A glutamine marks the turn from a helix into a short strand near the C terminus of the target, a small, acid-soluble spore protein of the alpha/beta type from Bacillota. The binder was a 126-residue nanobody (VHH). All structures and binding outcomes described here came from a structure prediction model, and none was tested by experiment.

Target sequence: MPKNAKSPSGKGKQKKPKELTPLDRLKLEIAKELGLAEKIASAGWAELTAAESGRLGGVLNRRLKELQLAIGPKGTLIPTAKS

Starting nanobody: QVQLVESGGGLVQAGDSLRLSCAASGRAFENDNTGWFRQALGKEREFVAVINYSGSLIYYTDSVKGRFTISRDNAKNTVYLQMNSLKPEDTAVYYCARWRLPVSSPGGKRTGRTYWGQGTQVTVSS

Predicted starting complex, target first:
């Protein structure tokens, strides 16, 4: 059996890789602060325990509140006050 | 009434520095946040940095941490973004925004509004 020589679903990777949203980047920063960056890099997000995921979510919520930022369209970070 | 005017953008080479200014006309808000946002062609506007009135709370998006510094000069009612080690990925229109903490009671919800500047173009060539 040949090793995955060509994937029919490889389209999209050639022209424009999916960029991390601003929310994704904030989550990664928090993961680094919590010492989870190496685990995520080597094993992926799915390998976080429930406790680790809960800590990350808690810090994220607290950080957004302190900064007075809200999550906007497509994972953007926007001011909490209306324009 | 507040008007925000950005300045300091331009065309630079990768590795260069630029300093953006966001001058506010009118009274300074004593409990406001000022932030920088940027929008590259074809992308959503993204958060870059925020500073509160006292300067006690500062936060940067991860992609600029260590390279950009936000600061404020309350005597001049101006907030700055020092951008060092610029990369082509930093190319965007940079907007400053100012918003204040909600002042209404819990039943009044959000009462402030966000003020935006006109934007200043930053172009970083490789």
């Amino acid at each position: 059996m040949p090793k995955n020589a060509k994937s029919p679903s490889g389209k999209g990777k050639q022209k424009k890789p999916k960029e991390l949203t601003p929310l994704d980047r904030l989550k990664l920063e928090i993961a680094k602060e919590l010492g989870l960056a190496e685990k995520i890099a080597s094993a992926g997000w799915a390998e976080l325990t429930a406790a680790e995921s809960g800590r990350l979510g808690g810090v994220l919520n607290r950080r957004l509140k302190e900064l007075q930022l809200a999550i906007g369209p497509k994972g953007t970070l926007i001011p909490t006050a209306k324009s | 009434q507040v008007q925000l005017v950005e300045s300091g953008g331009g065309l630079v080479q990768a590795g260069d520095s630029l300093r953006l200014s966001c001058a506010a006309s009118g009274r300074a808000f004593e409990n406001d946040n000022t932030g920088w946002f940027r929008q590259a062609l074809g992308k959503e506007r993204e958060f870059v940095a925020v500073i509160n009135y006292s300067g006690s709370l500062i936060y940067y998006t991860d992609s600029v941490k260590g390279r950009f510094t936000i600061s404020r000069d309350n005597a001049k009612n101006t907030v700055y973004l020092q951008m060092n080690s610029l990369k082509p990925e930093d190319t965007a229109v940079y907007y400053c925004a100012r918003w204040r903490l909600p002042v209404s009671s819990p039943g009044g919800k959000r009462t402030g509004r966000t003020y935006w500047g006109q934007g200043t173009q930053v172009t970083v060539s490789s």

Residues were numbered sequentially along each chain, not by an antibody scheme. Each mutant was compared with the parent sequence, meaning the best design up to that point. The starting nanobody could not be placed reliably on the target, so its contacts were unknown.

The first mutant combined Y59L in CDR2 with T114M in CDR3. Predicted binding was weaker, and the pose remained uncertain. The loss could not be assigned to either the removed aromatic ring or the longer, nonpolar methionine.

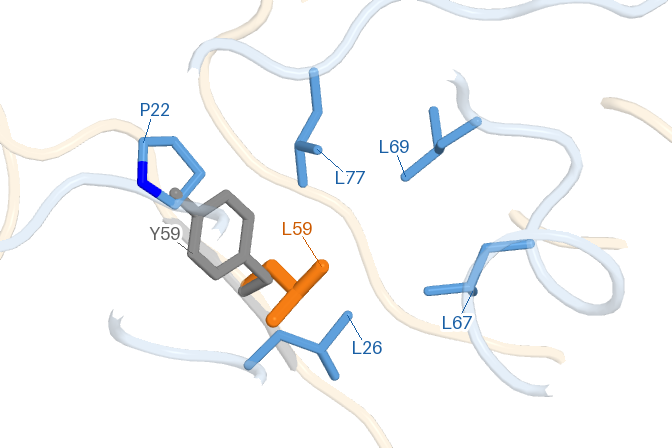
Y59L near target Leu26, Leu67 and Leu77, with the old binder laid onto the new pose (old side chain gray, new side chain orange, target residues blue). Only one of the repeated predictions is pictured each time, with dashes for its possible hydrogen bonds; a bond that most other predictions lack is treated as absent in the text.

Y59I replaced the same tyrosine with a branched aliphatic residue. This change was predicted to be neutral and was not kept. No reliable pose emerged to show why isoleucine was tolerated.

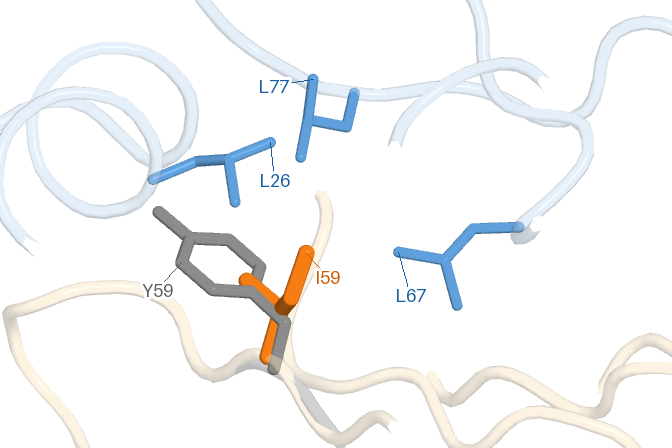
Y59I near target Leu26, Leu67 and Leu77, with the old binder overlaid on the new pose.

Y59N put a small polar amide there instead. The calculation disfavored it, again without settling on a pose. Set beside isoleucine, this hinted that the position preferred hydrophobic bulk.

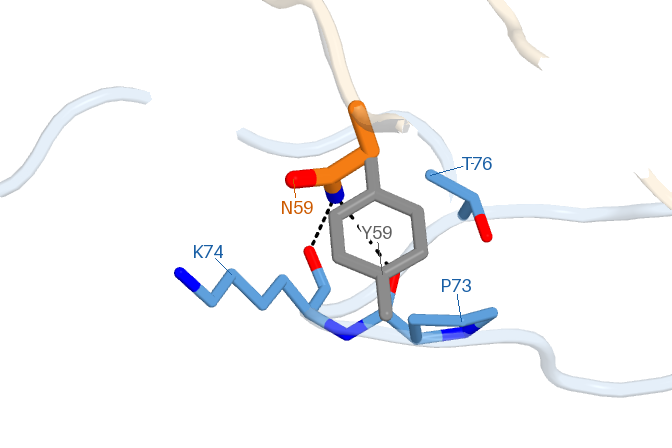
Y59N near target Pro73, Lys74 and Thr76, with the old binder overlaid on the new pose.

F29S removed an aromatic ring from CDR1, while G112A added a methyl group in CDR3. Together they were predicted to be harmless but no help, and the placement stayed unresolved. Opposing effects could not be excluded.

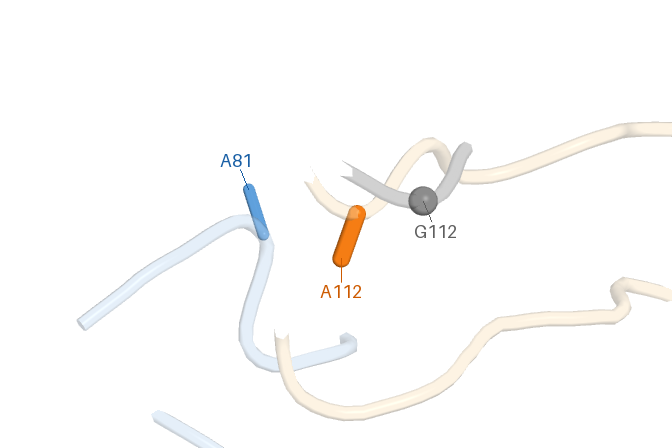
G112A near target Ala81.

Y59I was then paired with R110W, which exchanged a charged CDR3 side chain for an indole. The pair was predicted to be deleterious, and the pose was still uncertain. Because Y59I alone had been neutral, R110W was the likelier cause.

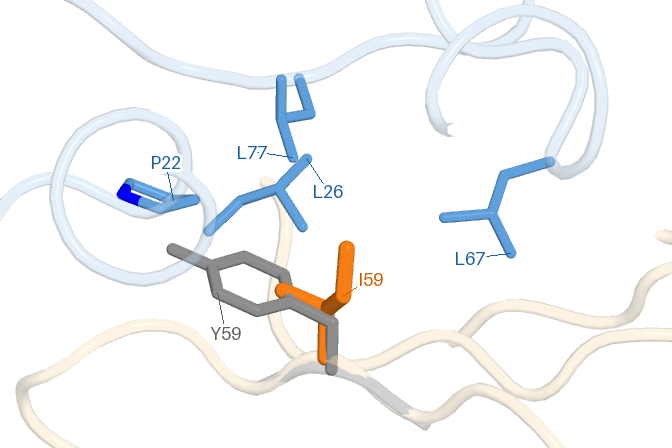
Y59I near target Pro22, Leu26, Leu67 and Leu77, with the old binder overlaid on the new pose.

G112S gave the CDR3 glycine a small polar side chain. Predicted binding was weaker. Serine restricts the backbone more than glycine does, but there was no dependable pose against which to check that explanation.

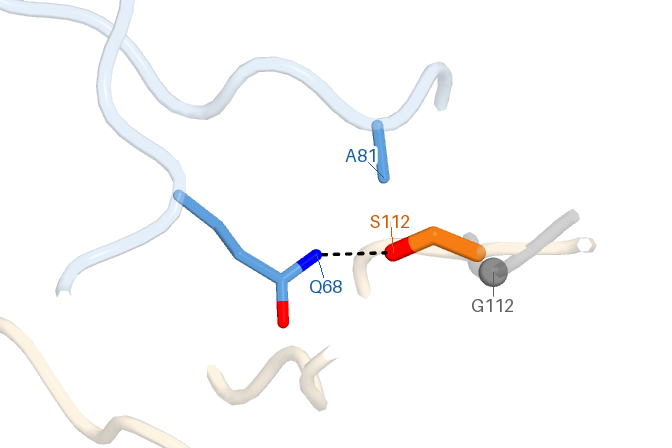
G112S near target Gln68 and Ala81, with the old binder overlaid on the new pose.

W99Y exchanged the tryptophan at the start of CDR3 for a smaller aromatic residue. It was predicted to be harmful, possibly because of the lost ring surface, although the complex remained poorly defined.

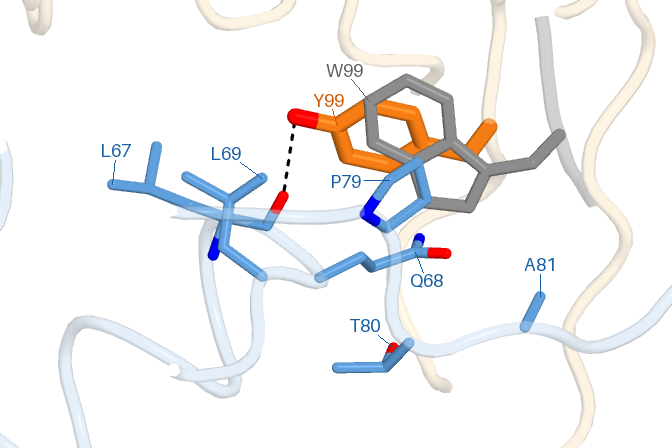
W99Y near target Gln68, Leu69, Pro79, Thr80 and Ala81.

P106S replaced a proline in the middle of CDR3, whose contacts were likewise unknown. The calculation favored this mutant, which became the parent sequence and had a pose clear enough to read. Ser106 itself made no consistent contact with the target. Removing the proline's backbone constraint may have let the loop settle into a more suitable shape.

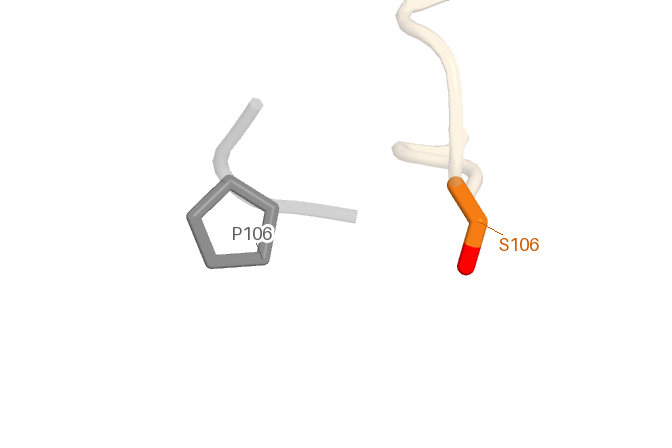
P106S with the old binder overlaid on the new pose and no target residue close enough to draw.

Y59F removed the hydroxyl from binder Tyr59, which in this parent lay against target Leu26 and Leu67 and hydrogen-bonded to target Glu29. The change was predicted to be neutral, and tyrosine was retained. Phe59 lost the hydrogen bond and the Leu67 contact, resting instead on target Pro22, Arg25, Leu26, Glu29 and Leu77. Binder Phe47 also shifted, leaving target Leu69 and gaining Pro22. The new packing apparently compensated, suggesting that the hydroxyl was dispensable.

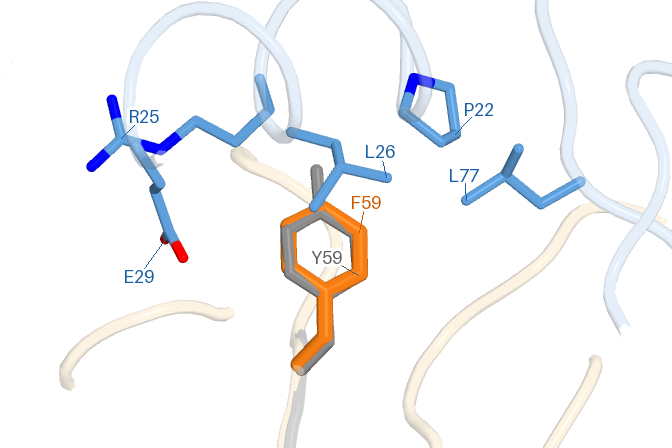
Y59F near target Pro22, Arg25, Leu26, Glu29 and Leu77, with the old binder overlaid on the new pose.

The next mutant carried E30S in CDR1 and L101K in CDR3. Binder Glu30 had no persistent target contact, whereas Leu101 lay against target Gln68 and hydrogen-bonded to it through its own backbone. Predicted binding was much stronger, and both changes entered the parent sequence. Ser30 made no lasting contact, and Lys101 only grazed Gln68. Elsewhere, binder Asn33 traded a hydrogen bond to the target Leu67 backbone for one to Gln68, binder Tyr53 settled against Gln68, and binder Asn52 bonded to the target Glu66 backbone. The gain may have come from this rearrangement or from the more positive charge, but neither change was tested alone.

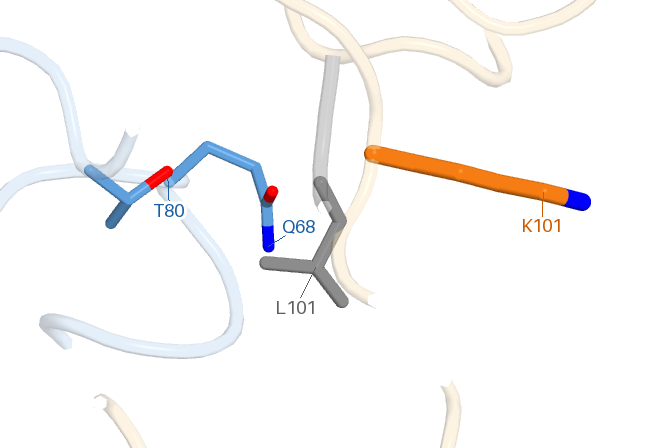
L101K near target Gln68 and Thr80.

Y53H altered the CDR2 tyrosine that now rested on target Gln68. The calculation strongly disfavored it. His53 made no steady contact, binder Asn52 lost its bond to target Glu66, and binder Trp99 let go of target Thr80. The smaller, more polar ring seemed to disturb the seating of both CDR2 and CDR3.

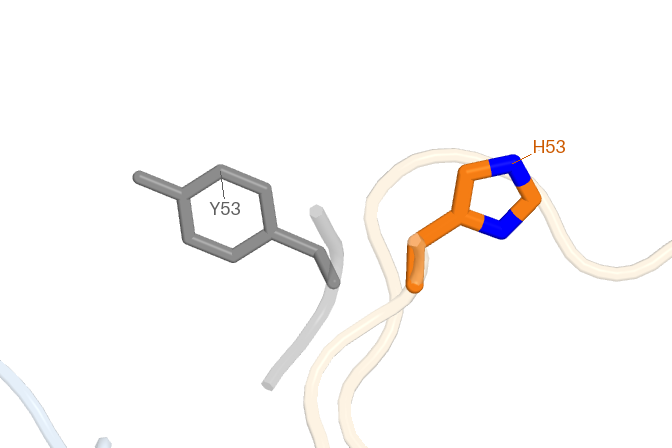
Y53H with the old binder overlaid on the new pose and no target residue close enough to draw.

L57R in CDR2 was combined with W99Y. Binder Leu57 had lain against target Glu66. Binder Trp99 had covered target Gln68, Pro79, Thr80 and Ala81, with hydrogen bonds to the Gln68 backbone and to Thr80. The pair was predicted to be highly deleterious, and the model could no longer place the nanobody reliably. As W99Y had also been disfavored alone, tyrosine probably could not bridge these residues as the indole did. The share of L57R remained unknown.

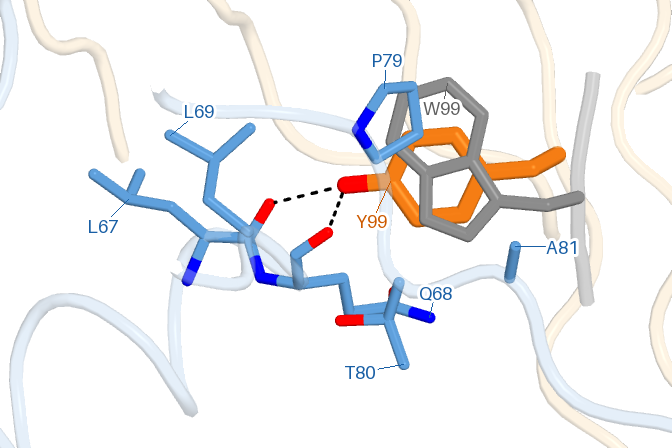
W99Y near target Leu67, Gln68, Pro79, Thr80 and Ala81.

N52R lengthened the CDR2 residue that hydrogen-bonded to the backbone of target Glu66, and gave it a positive charge. Predicted binding was weaker. Arg52 kept that bond but formed no salt bridge with the glutamate. Binder Asn33 and Tyr53 stopped packing against target Gln68, and binder Phe47 left target Leu77, which suggested that the long side chain displaced its neighbors.

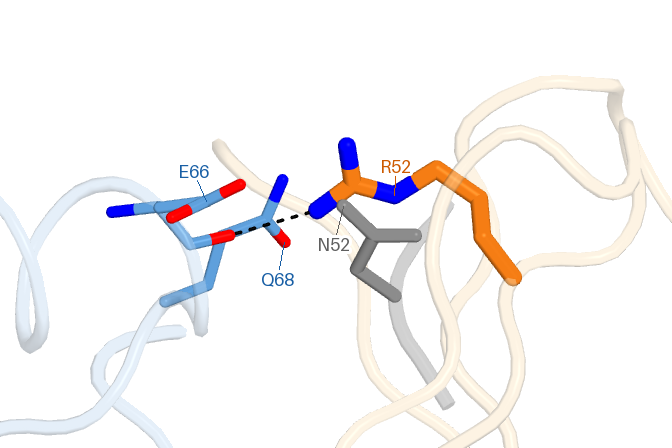
N52R near target Glu66 and Gln68.

K109R exchanged one basic residue for another at a CDR3 position with no stable target contact. It was predicted to be very harmful. Arg109 did not engage the target either, yet the binder lost its hydrogen bonds from Asn52 to target Glu66 and from Trp99 to target Thr80, along with the Tyr53 contact. An indirect effect on loop shape was plausible, but the contacts did not explain so large a loss.

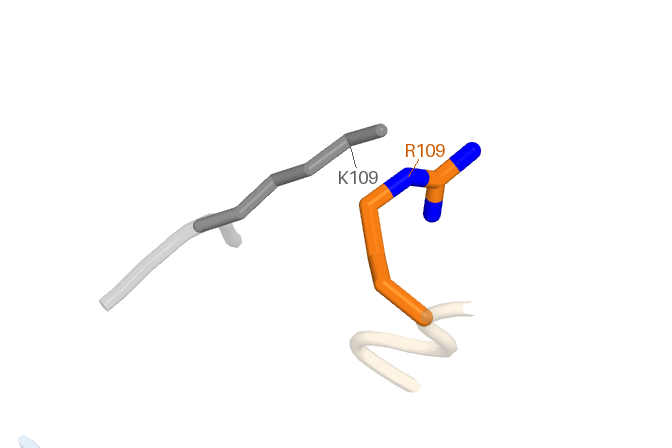
K109R with the old binder overlaid on the new pose and no target residue close enough to draw.

G112L placed a bulky side chain on the binder glycine that shared a main-chain hydrogen bond with target Lys82. Predicted binding was far weaker. That bond survived, but leucine added no packing of its own, and binder Asn33, Asn52 and Tyr53 lost interactions with target Gln68 and Glu66. Serine had also been disfavored here, and alanine tolerated only in a double mutant, so the loop probably accommodated little beyond glycine.

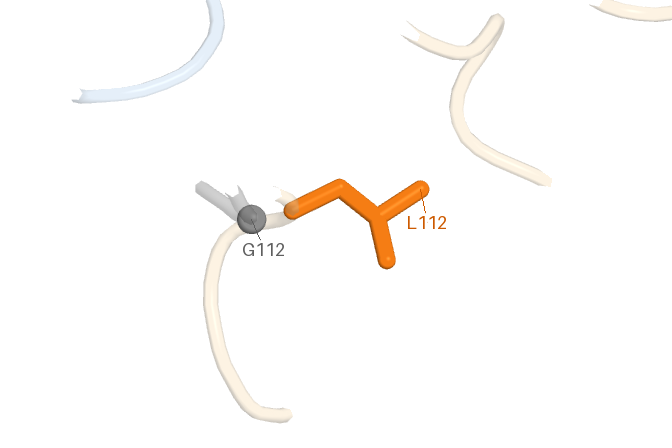
G112L, with no target residue close enough to draw.

N52D kept the size of binder Asn52, the partner of the target Glu66 backbone, while making it acidic. This change was strongly disfavored by the calculation. Asp52 held no steady contact, and binder Asn33 and Tyr53 came away from target Gln68. A carboxylate cannot donate a hydrogen bond as the amide can, and it may have been repelled by Glu66. Together with the arginine result, this pointed to a compact, uncharged residue.

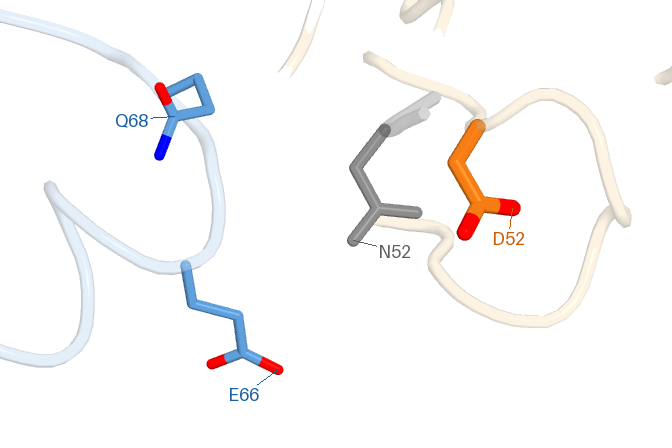
N52D near target Glu66 and Gln68.

N33A trimmed the CDR1 asparagine that both touched and hydrogen-bonded to target Gln68. It was predicted to be beneficial and was carried into the parent sequence. Ala33 still lay against Gln68, binder Lys101 now packed on it too, and binder Pro102 reached target Thr80. The smaller residue may have let Gln68 sit closer to CDR3. Notably, the contacts of binder Asn52 and Tyr53 disappeared here as well, so their loss alone could not account for the earlier setbacks.

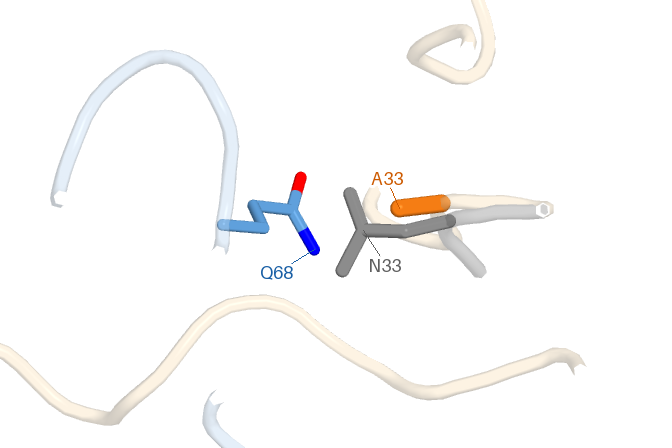
N33A near target Gln68.

Y59Q replaced the binder tyrosine that rested on target Leu26, Glu29 and Leu67 and hydrogen-bonded to Glu29. The change was predicted to be harmful. Gln59 preserved the hydrogen bond and the Leu67 contact but no longer covered Leu26. New CDR2 contacts did not make up for it, nor did relief of the like-charge approach between binder Asp62 and target Glu29. With both amides disfavored and phenylalanine and isoleucine neutral, nonpolar coverage appeared to matter more than the hydrogen bond.

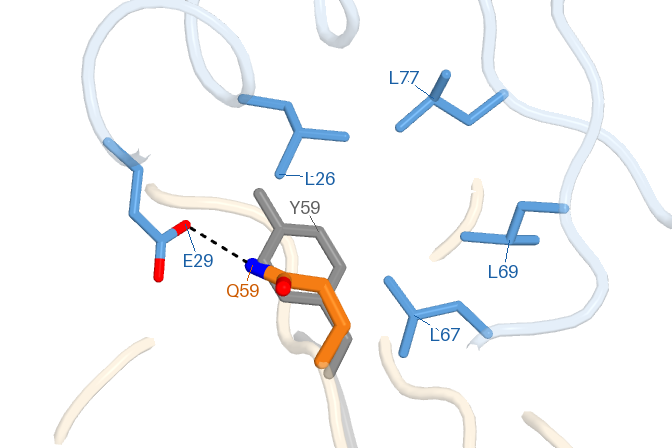
Y59Q near target Leu26, Glu29, Leu67, Leu69 and Leu77.

S56T added a methyl group to a CDR2 serine that had no regular contact with the target. Predicted binding was essentially unchanged, and serine was kept. Thr56 did not engage the target either, consistent with a position outside the interface.

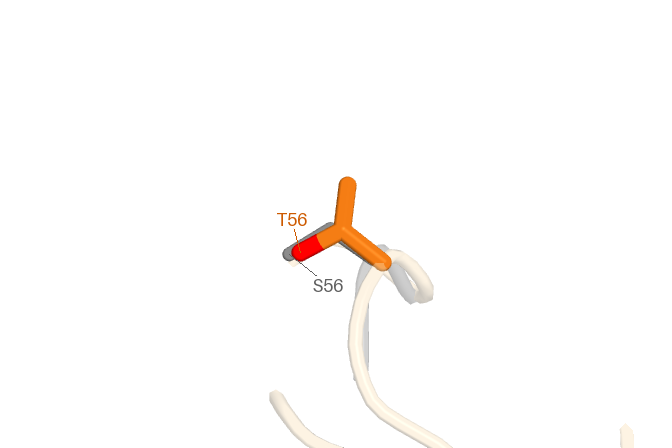
S56T, with no target residue close enough to draw.

The best design overall was the N33A mutant, which differed from the start by E30S, N33A, L101K and P106S. Its predicted binding was far stronger than that of the starting nanobody, and its interface was modelled with confidence.

Final nanobody: QVQLVESGGGLVQAGDSLRLSCAASGRAFSNDATGWFRQALGKEREFVAVINYSGSLIYYTDSVKGRFTISRDNAKNTVYLQMNSLKPEDTAVYYCARWRKPVSSSGGKRTGRTYWGQGTQVTVSS

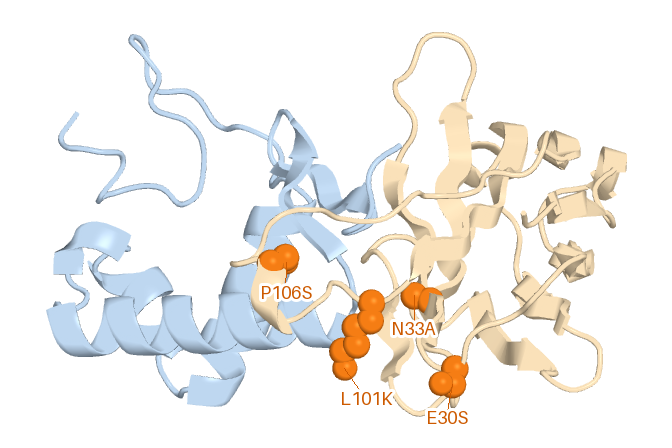
The whole final complex, with the target in pale blue, the binder in pale orange and side chains that differ from the start as orange spheres.

Taken together, the predictions favored a binder that enclosed target Gln68 and followed the target's C-terminal stretch from Pro79 to Lys82. Binder Trp99 linked these two regions, and its large indole was preferred to tyrosine. Gln68 was also held by the backbone of binder Asn31, by Lys101 and by position 33, where alanine did better than asparagine. Along the C-terminal stretch, binder Arg110, Gly112 and Thr114 hydrogen-bonded to the target backbone, while framework Phe37 and Trp116 covered Pro79.

The target's leucines called for hydrophobic partners: binder Phe47 on Leu69 and Leu77, and an aromatic residue at binder position 59 on Leu26. At the rim, binder Glu44, Asp62 and Lys65 formed salt bridges with target Lys74, Arg25 and Glu29, respectively, although none was tested by a change.

On the binder, the calculation disfavored polar amides at position 59, either charge at 52, histidine at 53, serine or leucine at 112 and, probably, tryptophan at 110. It also favored serine over proline at 106 and lysine over arginine at 109, so CDR3 positions away from the target could not be treated as free to vary.